# A nanobody against a Pelagibacterium TIGR02301 family protein

Target sequence: MALLAAPSPVLAVDPPYQGQMERLSEILGSLYMLTPLCGDRTTDWRGQMAELIDLDEPDDDRRARLAGAFNAGYEAYARFYRSCTPSAEIAITRLLTEGETLARDIHQRYAE

Starting nanobody, numbered sequentially: QVQLVESGGGLVQTGGSLRLSCAASGRTDSIYYMGWFRQAPGKEREFVSSINLRGGKTFYANSVKGRFTISRDNAKNTVYLQMNSLKAEDTAVYYCAAAEWEDPISPYLTVDLYWGQGTQVTVSS

This is the structural model for those sequences.
């Protein structure tokens, strides 16, 4: 499976919010890795990712790219973080803030 | 708590076929998906195929669709990858993987997987 295929001649055009969805998926993967280090073992970030996918109902290609973003978000922090450090706490706060903003923006566009 | 053992790798000529097996042992009642990833030298590990052990739904990377077939034998806790029409680009270490999570993205995730030790597949011209 190519990560980025050449444009298809068919109608396989990403929705305008695909980039926001990918970034949100990436944030969820990062939080899934980071938040247990700092004591949050109760938030089901993977479950929230699944709900995001259920709401969007993407085709297989878009689903794979969204899952890939989750994987990348996880790996981005797994390489460097083994415990709760001040920088991990800062990263969690920043990711939560950005994720909340993205989720609100996406939701407003679906509701319109 | 889950151990995965691959077998069936080897050397084969272009156009040939191989059948890989992956046997699961341990707490196999918790496994929802099993599948295959591969890693060629100097490349990232990439998704090949997976199967839902309860419903039987299969998933394939575009590069292998029509050539590879994944199947299962739940009585033996084993999945198989039938690889036909092999090409040089299929040369890689093939890893069996298992996932305990039931959700819409589990077929494609690399997070929280059990992994086998890998079996080499070499396709020569």
């Amino acid at each position: 499976m190519a990560l980025l295929a050449a444009p298809s001649p068919v109608l396989a055009v990403d929705p305008p919010y695909q980039g926001q969805m990918e970034r949100l998926s990436e944030i969820l993967g990062s939080l899934y890795m980071l938040t247990p280090l700092c004591g949050d073992r109760t938030t089901d970030w993977r479950g929230q990712m699944a709900e995001l996918i259920d709401l969007d109902e993407p085709d297989d290609d878009r689903r794979a790219r969204l899952a890939g973003a989750f994987n990348a978000g996880y790996e981005a922090y797994a390489r460097f973080y083994r415990s709760c450090t001040p920088s991990a706490e800062i990263a969690i706060t920043r990711l939560l803030t950005e994720g909340e903003t993205l989720a609100r923006d996406i939701h407003q566009r679906y509701a319109e | 708590q889950v151990q995965l053992v691959e077998s069936g790798g080897g050397l084969v000529q272009t156009g040939g076929s191989l059948r890989l097996s992956c046997a699961a042992s341990g707490r196999t009642d918790s496994i929802y998906y099993m599948g295959w990833f591969r890693q060629a030298p100097g490349k990232e590990r990439e998704f090949v195929s997976s199967i839902n052990l309860r419903g039987g739904k299969t998933f394939y990377a575009n590069s292998v669709k029509g050539r590879f077939t994944i199947s299962r034998d739940n009585a033996k806790n084993t999945v198989y990858l039938q690889m036909n029409s092999l090409k040089a680009e299929d040369t890689a270490v093939y890893y069996c993987a298992a996932a305990e999570w039931e959700d819409p993205i589990s077929p494609y995730l690399t997070v929280d997987l059990y992994w086998g030790q890998g079996t080499q597949v070499t396709v020569s011209s």

All structures and binding outcomes here are computed, not measured.

## The CDR3 loop

The first candidate is W101Y + P104S, in CDR3. The starting nanobody cannot be placed reliably on the target, so the old residues have no defined contacts. My guess from the prediction is that the pair greatly strengthens binding, and it becomes the parent sequence. Y101 rests against target R46, while S104 finds no lasting partner. A smaller ring or a backbone freed from proline could help seat the loop.

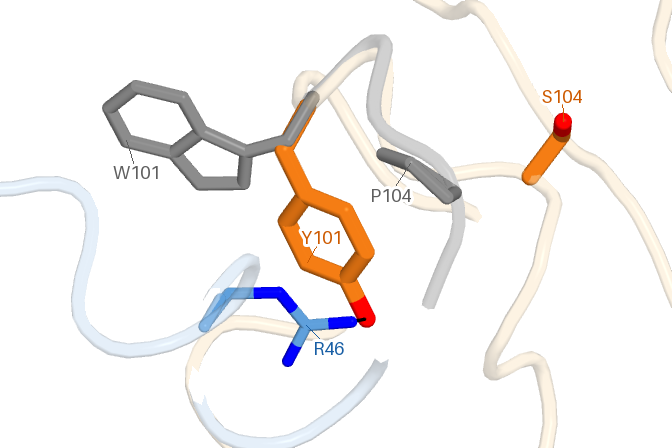
W101Y + P104S near target R46, with the old binder overlaid on the new pose, old side chains gray, new ones orange and target residues blue. These views use one predicted model apiece and draw its polar contacts as dashes; the text goes by what most predictions agree on, which may be fewer bonds.

Y108H replaces a tyrosine lying against target R63 and A67. Its predicted affinity class is compromised, so Y108 stays. Histidine contacts target R63 and A64, and its more polar ring probably suits these methyl and methylene groups less well.

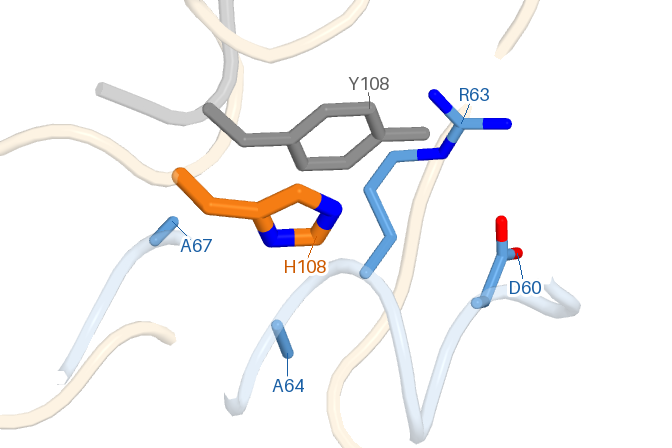
Y108H beside target D60, R63, A64 and A67.

S106V changes a serine that grazes target R46. As far as predicted binding goes, it is severely detrimental and is dropped. No reliable pose remains, perhaps because branched valine crowds the loop or restricts its backbone.

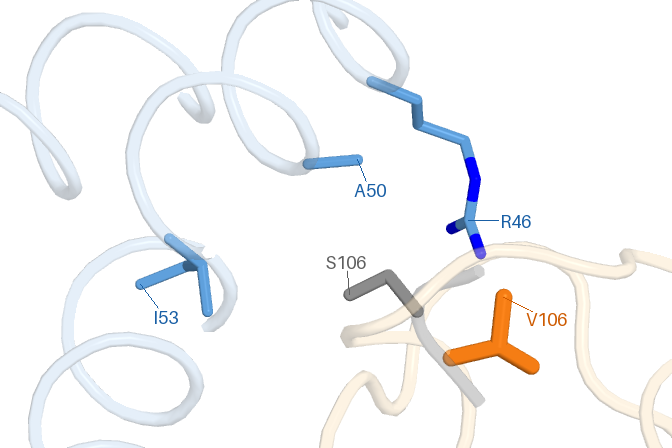
S106V beside target R46, A50 and I53.

Y108R + L109Y replaces that same tyrosine and a leucine nestled against target R46, A67 and F70. Introduced into this binder, the pair is a major predicted setback and is discarded. The binding mode becomes uncertain. Arginine may be repelled by target R63, or tyrosine may overfill the leucine's space.

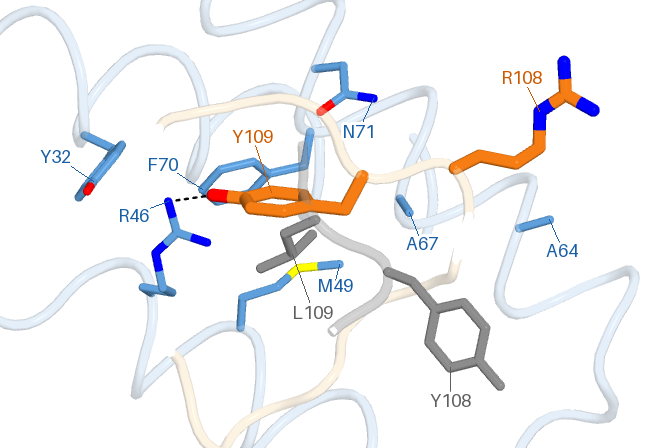
Y108R + L109Y near target R46, A67, F70 and N71.

I105V + Y108T shrinks the side chains touching target A50 and target R63 and A67, respectively. My guess is that it weakens predicted binding sharply, and the parent sequence stands. The complex is no longer well defined, plausibly because one or both shorter side chains fall short of the surface.

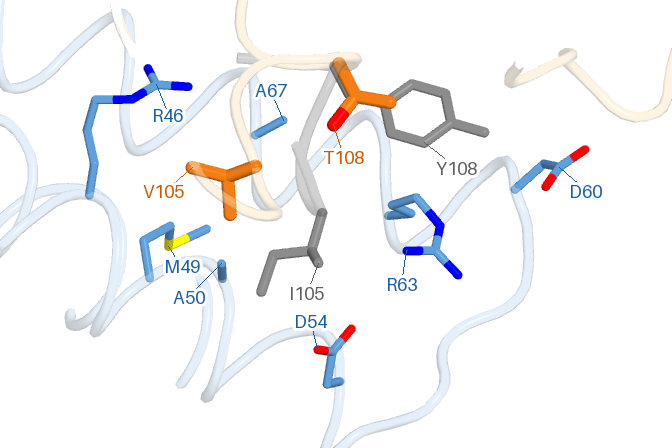
I105V + Y108T overlaid on the parent's pose, near target A50, R63 and A67.

I105N changes only the isoleucine on target A50. The computed affinity class is heavily compromised, so I105 remains. Again no dependable pose emerges. An amide is probably a poor exchange here, since alanine's methyl group offers it no hydrogen bond.

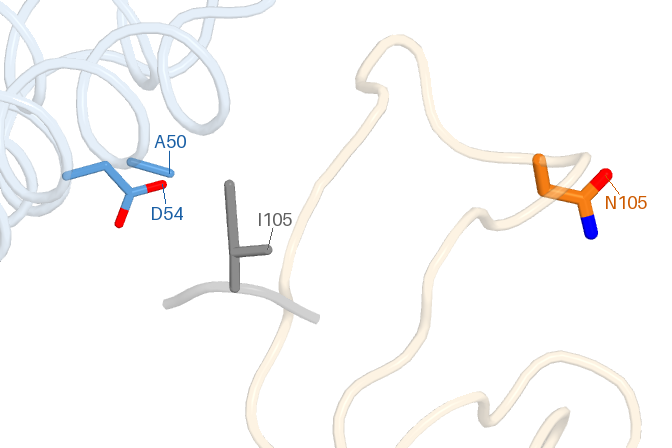
I105N overlaid on the parent's pose, near target A50 and D54.

## CDR3 toward its C-terminal end

S106A + L113A alters the serine brushing target R46 and a leucine with no persistent target contact. For predicted binding, the pair is beneficial and becomes the parent sequence. The alanines' contacts are unchanged, but binder Y108 gains a hydrogen bond to target D60, and framework N62 meets target D61. The effect looks indirect, perhaps through loop shape, and neither replacement can be credited alone.

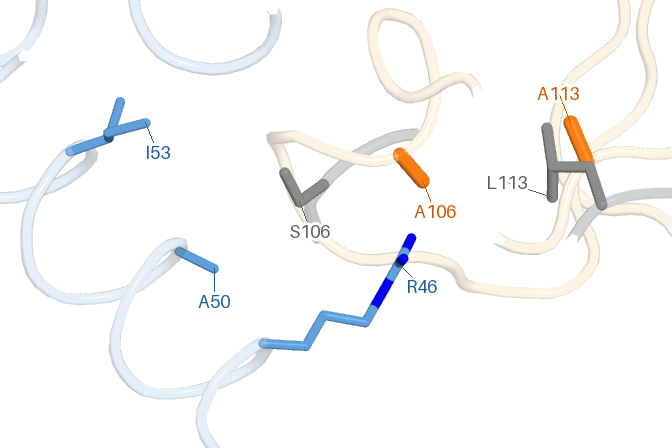
S106A + L113A with target R46, A50 and I53.

L109I + T110V changes the leucine on target A67 and F70 and a threonine that hydrogen-bonds to target N71 through both backbone and side chain. In this binder, it is a predicted setback and is not kept. I109 retains the leucine's partners, and binder I105 reaches target R46, but V110 loses the side-chain hydrogen bond. Either that loss or isoleucine's different branching could be responsible.

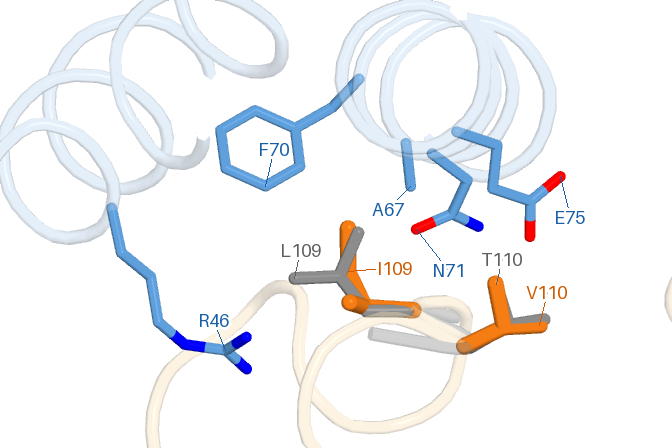
L109I + T110V beside target A67, F70 and N71.

L109W + V111A replaces the same leucine and a valine resting on target Y32 and Y74. My guess is that modelled binding weakens greatly, so the parent sequence holds. W109 trades target A67 for Y32 and R46 while keeping F70. A111 gains a backbone hydrogen bond to target N71 but loses Y32. Binder I105 leaves target A50, and hydrogen bonds to target D60 and R63 vanish, suggesting that the redistributed bulk disturbs the wider loop.

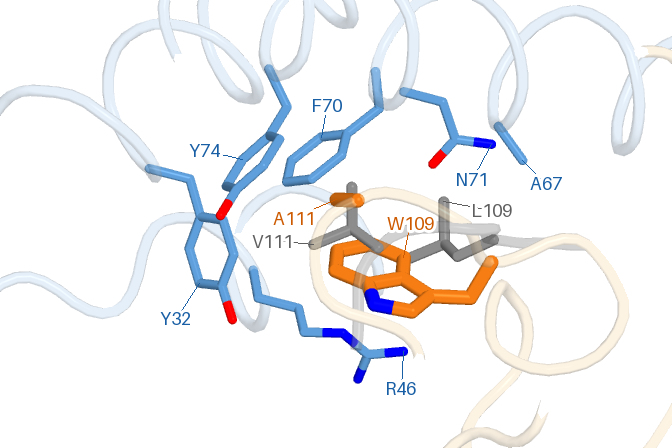
L109W + V111A among target Y32, R46, F70 and Y74.

D103S + L109D removes an aspartate that forms a salt bridge with target R46 and touches A50, along with the leucine on target A67 and F70. Predicted affinity is badly compromised, and the candidate is set aside. It has no trustworthy pose. Breaking the ion pair and putting a charge on a hydrophobic patch could each be costly.

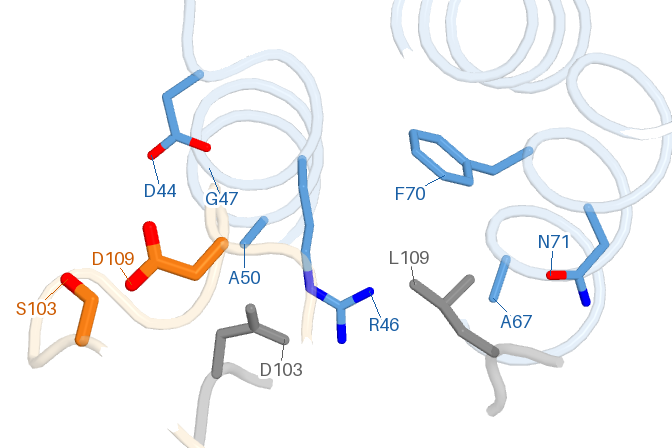
D103S + L109D overlaid on the parent's pose, near target R46, A67 and F70.

A106G + T110D changes the alanine at the edge of target R46 and the threonine bonded to target N71. As far as computed binding goes, it is very detrimental and is dropped. The nanobody shifts, neither new residue holds a contact, and hydrogen bonds to target D60 and R63 disappear. Glycine may loosen the loop, or aspartate may fit poorly against target N71.

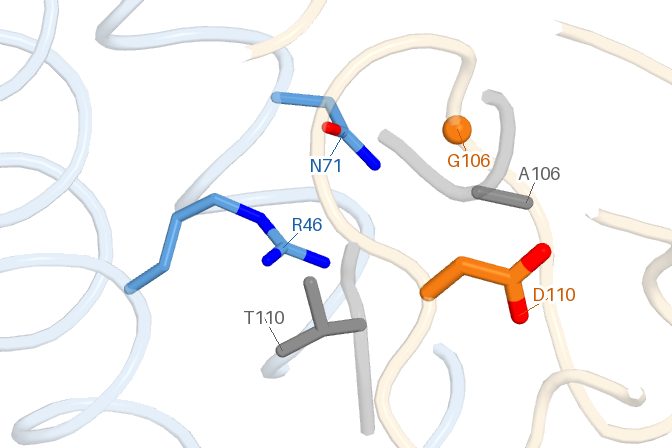
A106G + T110D near target R46 and N71, with the parent overlaid on the new pose.

## The middle of CDR3 and the target's helices

I105R replaces an isoleucine that, in the current parent sequence, lies against target M49, A50 and I53. Introduced here, it is a large predicted setback, and I105 stays. No convincing pose is found. As with asparagine, a polar group probably cannot substitute on this nonpolar patch.

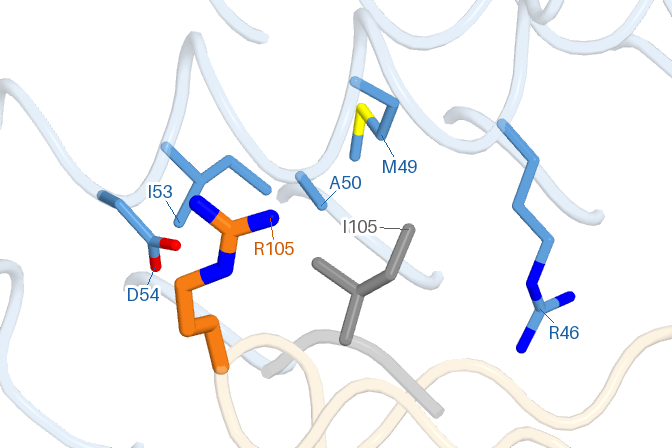
I105R overlaid on the parent's pose, near target M49, A50 and I53.

Y108F + T110I removes the hydroxyls from the threonine bonded to target N71 and the tyrosine bonded to target D60, whose ring covers target R63, A64 and A67. My guess is that predicted binding is essentially unchanged, and the parent sequence is retained. Both side-chain hydrogen bonds go, but the packing persists, both backbones bond to target N71, and CDR2 F59 meets target D60. Neither hydroxyl seems indispensable, though gains may offset losses.

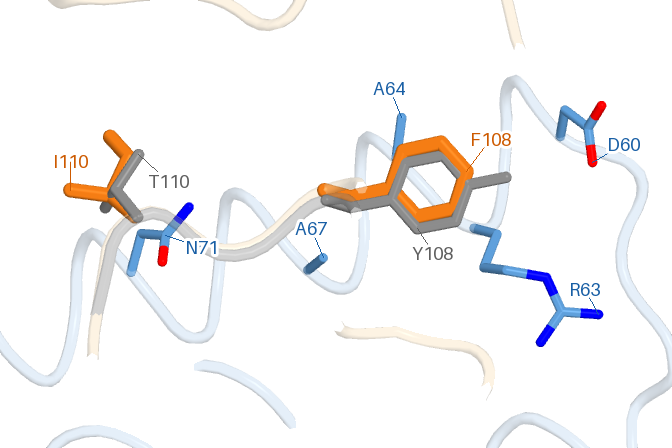
Y108F + T110I beside target D60, R63, A67 and N71.

Y108M alone replaces the tyrosine spanning target D60, R63, A64 and A67. The predicted affinity class is improved, making this the parent sequence. Methionine lies against target D60, R63 and A64, and its backbone bonds to target N71. Binder I105 also reaches target R63 and A67, so a flexible nonpolar chain may let the loop settle more closely than a ring does.

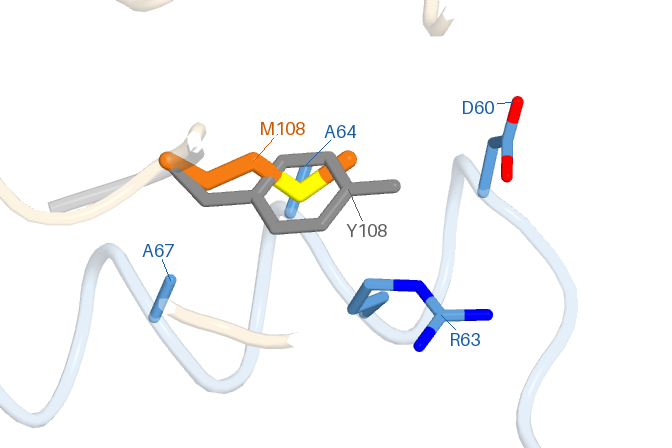
Y108M beside target D60, R63, A64 and A67.

D103L replaces the aspartate paired with target R46 and touching A50. For modelled binding, it is strongly detrimental, so D103 remains. Leucine only skims target R46, and the pose moves. Binder I105 exchanges target I53 and R63 for F70, and binder N62 leaves target D61. The salt bridge likely holds the loop in register.

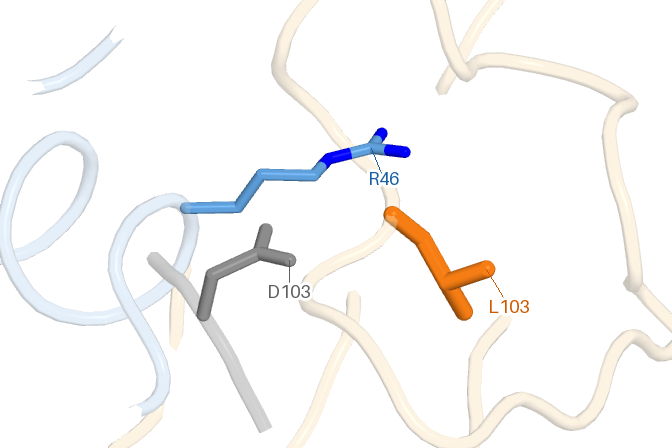
D103L near target R46, with the parent overlaid on the new pose.

T110D, now on its own, replaces the threonine bonded to target N71. In this binder, it is a severe predicted setback and is discarded. No reliable pose survives. Since isoleucine was tolerated alongside Y108F, the added charge is a likelier cause than the missing hydroxyl.

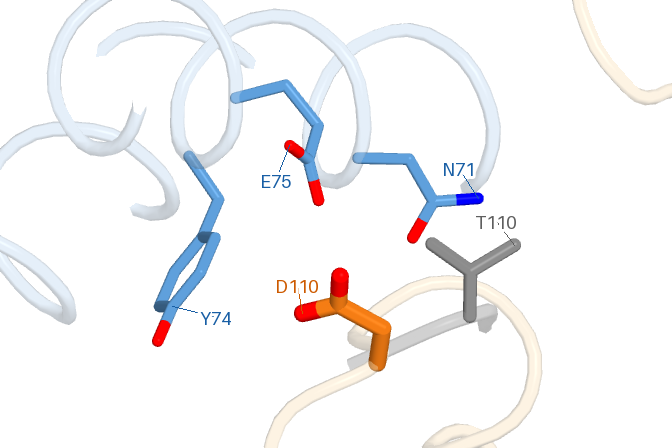
T110D overlaid on the parent's pose, near target N71, Y74 and E75.

S104D changes a serine in glancing contact with target I53, D54 and R63. My guess is that it strengthens predicted binding, and it is carried forward. Aspartate just brushes target R63, binder I105 leaves that arginine, and framework E44 gains a salt bridge with target R79. Attraction to target R63 may contribute, but the local contacts do not explain the gain.

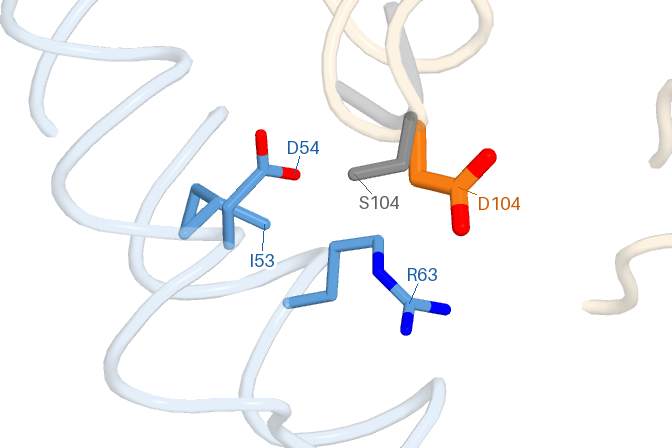
S104D beside target I53, D54 and R63.

M108W replaces the methionine on target R63 and A64, whose backbone bonds to target N71. The computed affinity class is compromised, so M108 stays. Tryptophan keeps these contacts and adds target D60, which also pairs with CDR2 K57. However, the binder's E44 salt bridge, N62 contact and I105 packing on target A50 are lost, and binder D104 nears the like-charged target D54. The bulky ring probably nudges the nanobody out of its better fit.

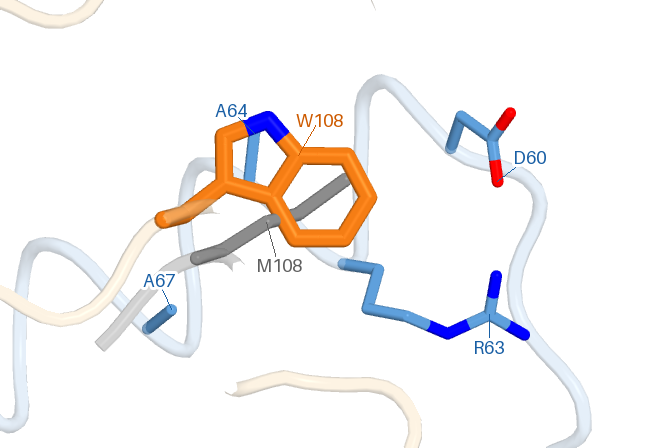
M108W beside target D60, R63, A64 and A67.

## The interface as a whole

The best design carries W101Y + P104D + S106A + Y108M + L113A. It has a confidently modelled interface and is predicted to bind far better than the start.

Final sequence: QVQLVESGGGLVQTGGSLRLSCAASGRTDSIYYMGWFRQAPGKEREFVSSINLRGGKTFYANSVKGRFTISRDNAKNTVYLQMNSLKAEDTAVYYCAAAEYEDDIAPMLTVDAYWGQGTQVTVSS

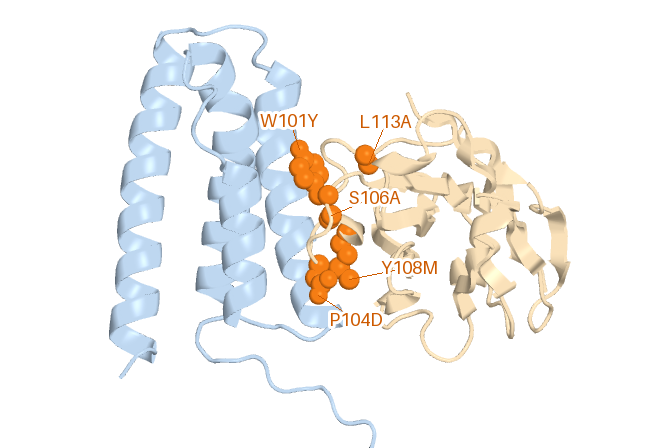
The final complex, with the target pale blue, the binder pale orange and side chains that differ from the start as orange spheres.

The predictions favor a CDR3 that lays nonpolar side chains along the target's helices: I105 on target M49, A50, I53 and A67, flexible M108 on target R63 and A64, L109 on target R46, A67 and F70, and V111 on target Y32, F70 and Y74.

Polar contacts frame this packing. Binder D103 pairs with target R46, which Y101 also covers. The backbones at binder positions 108 and 110 bond to target N71, with an uncharged side chain preferred at 110. Binder D112 bonds to target Y32, and framework E44, Y60 and N62 engage target R79, D60 and D61, though none of these was varied. Aspartate is favored at binder position 104, and a small residue at 106.

The predictions argue against losing the acid at 103, polar residues at 105, valine at 106, histidine or tryptophan at 108, and aspartate at 110. Every candidate that replaces L109 also fares worse, although always with a second replacement present.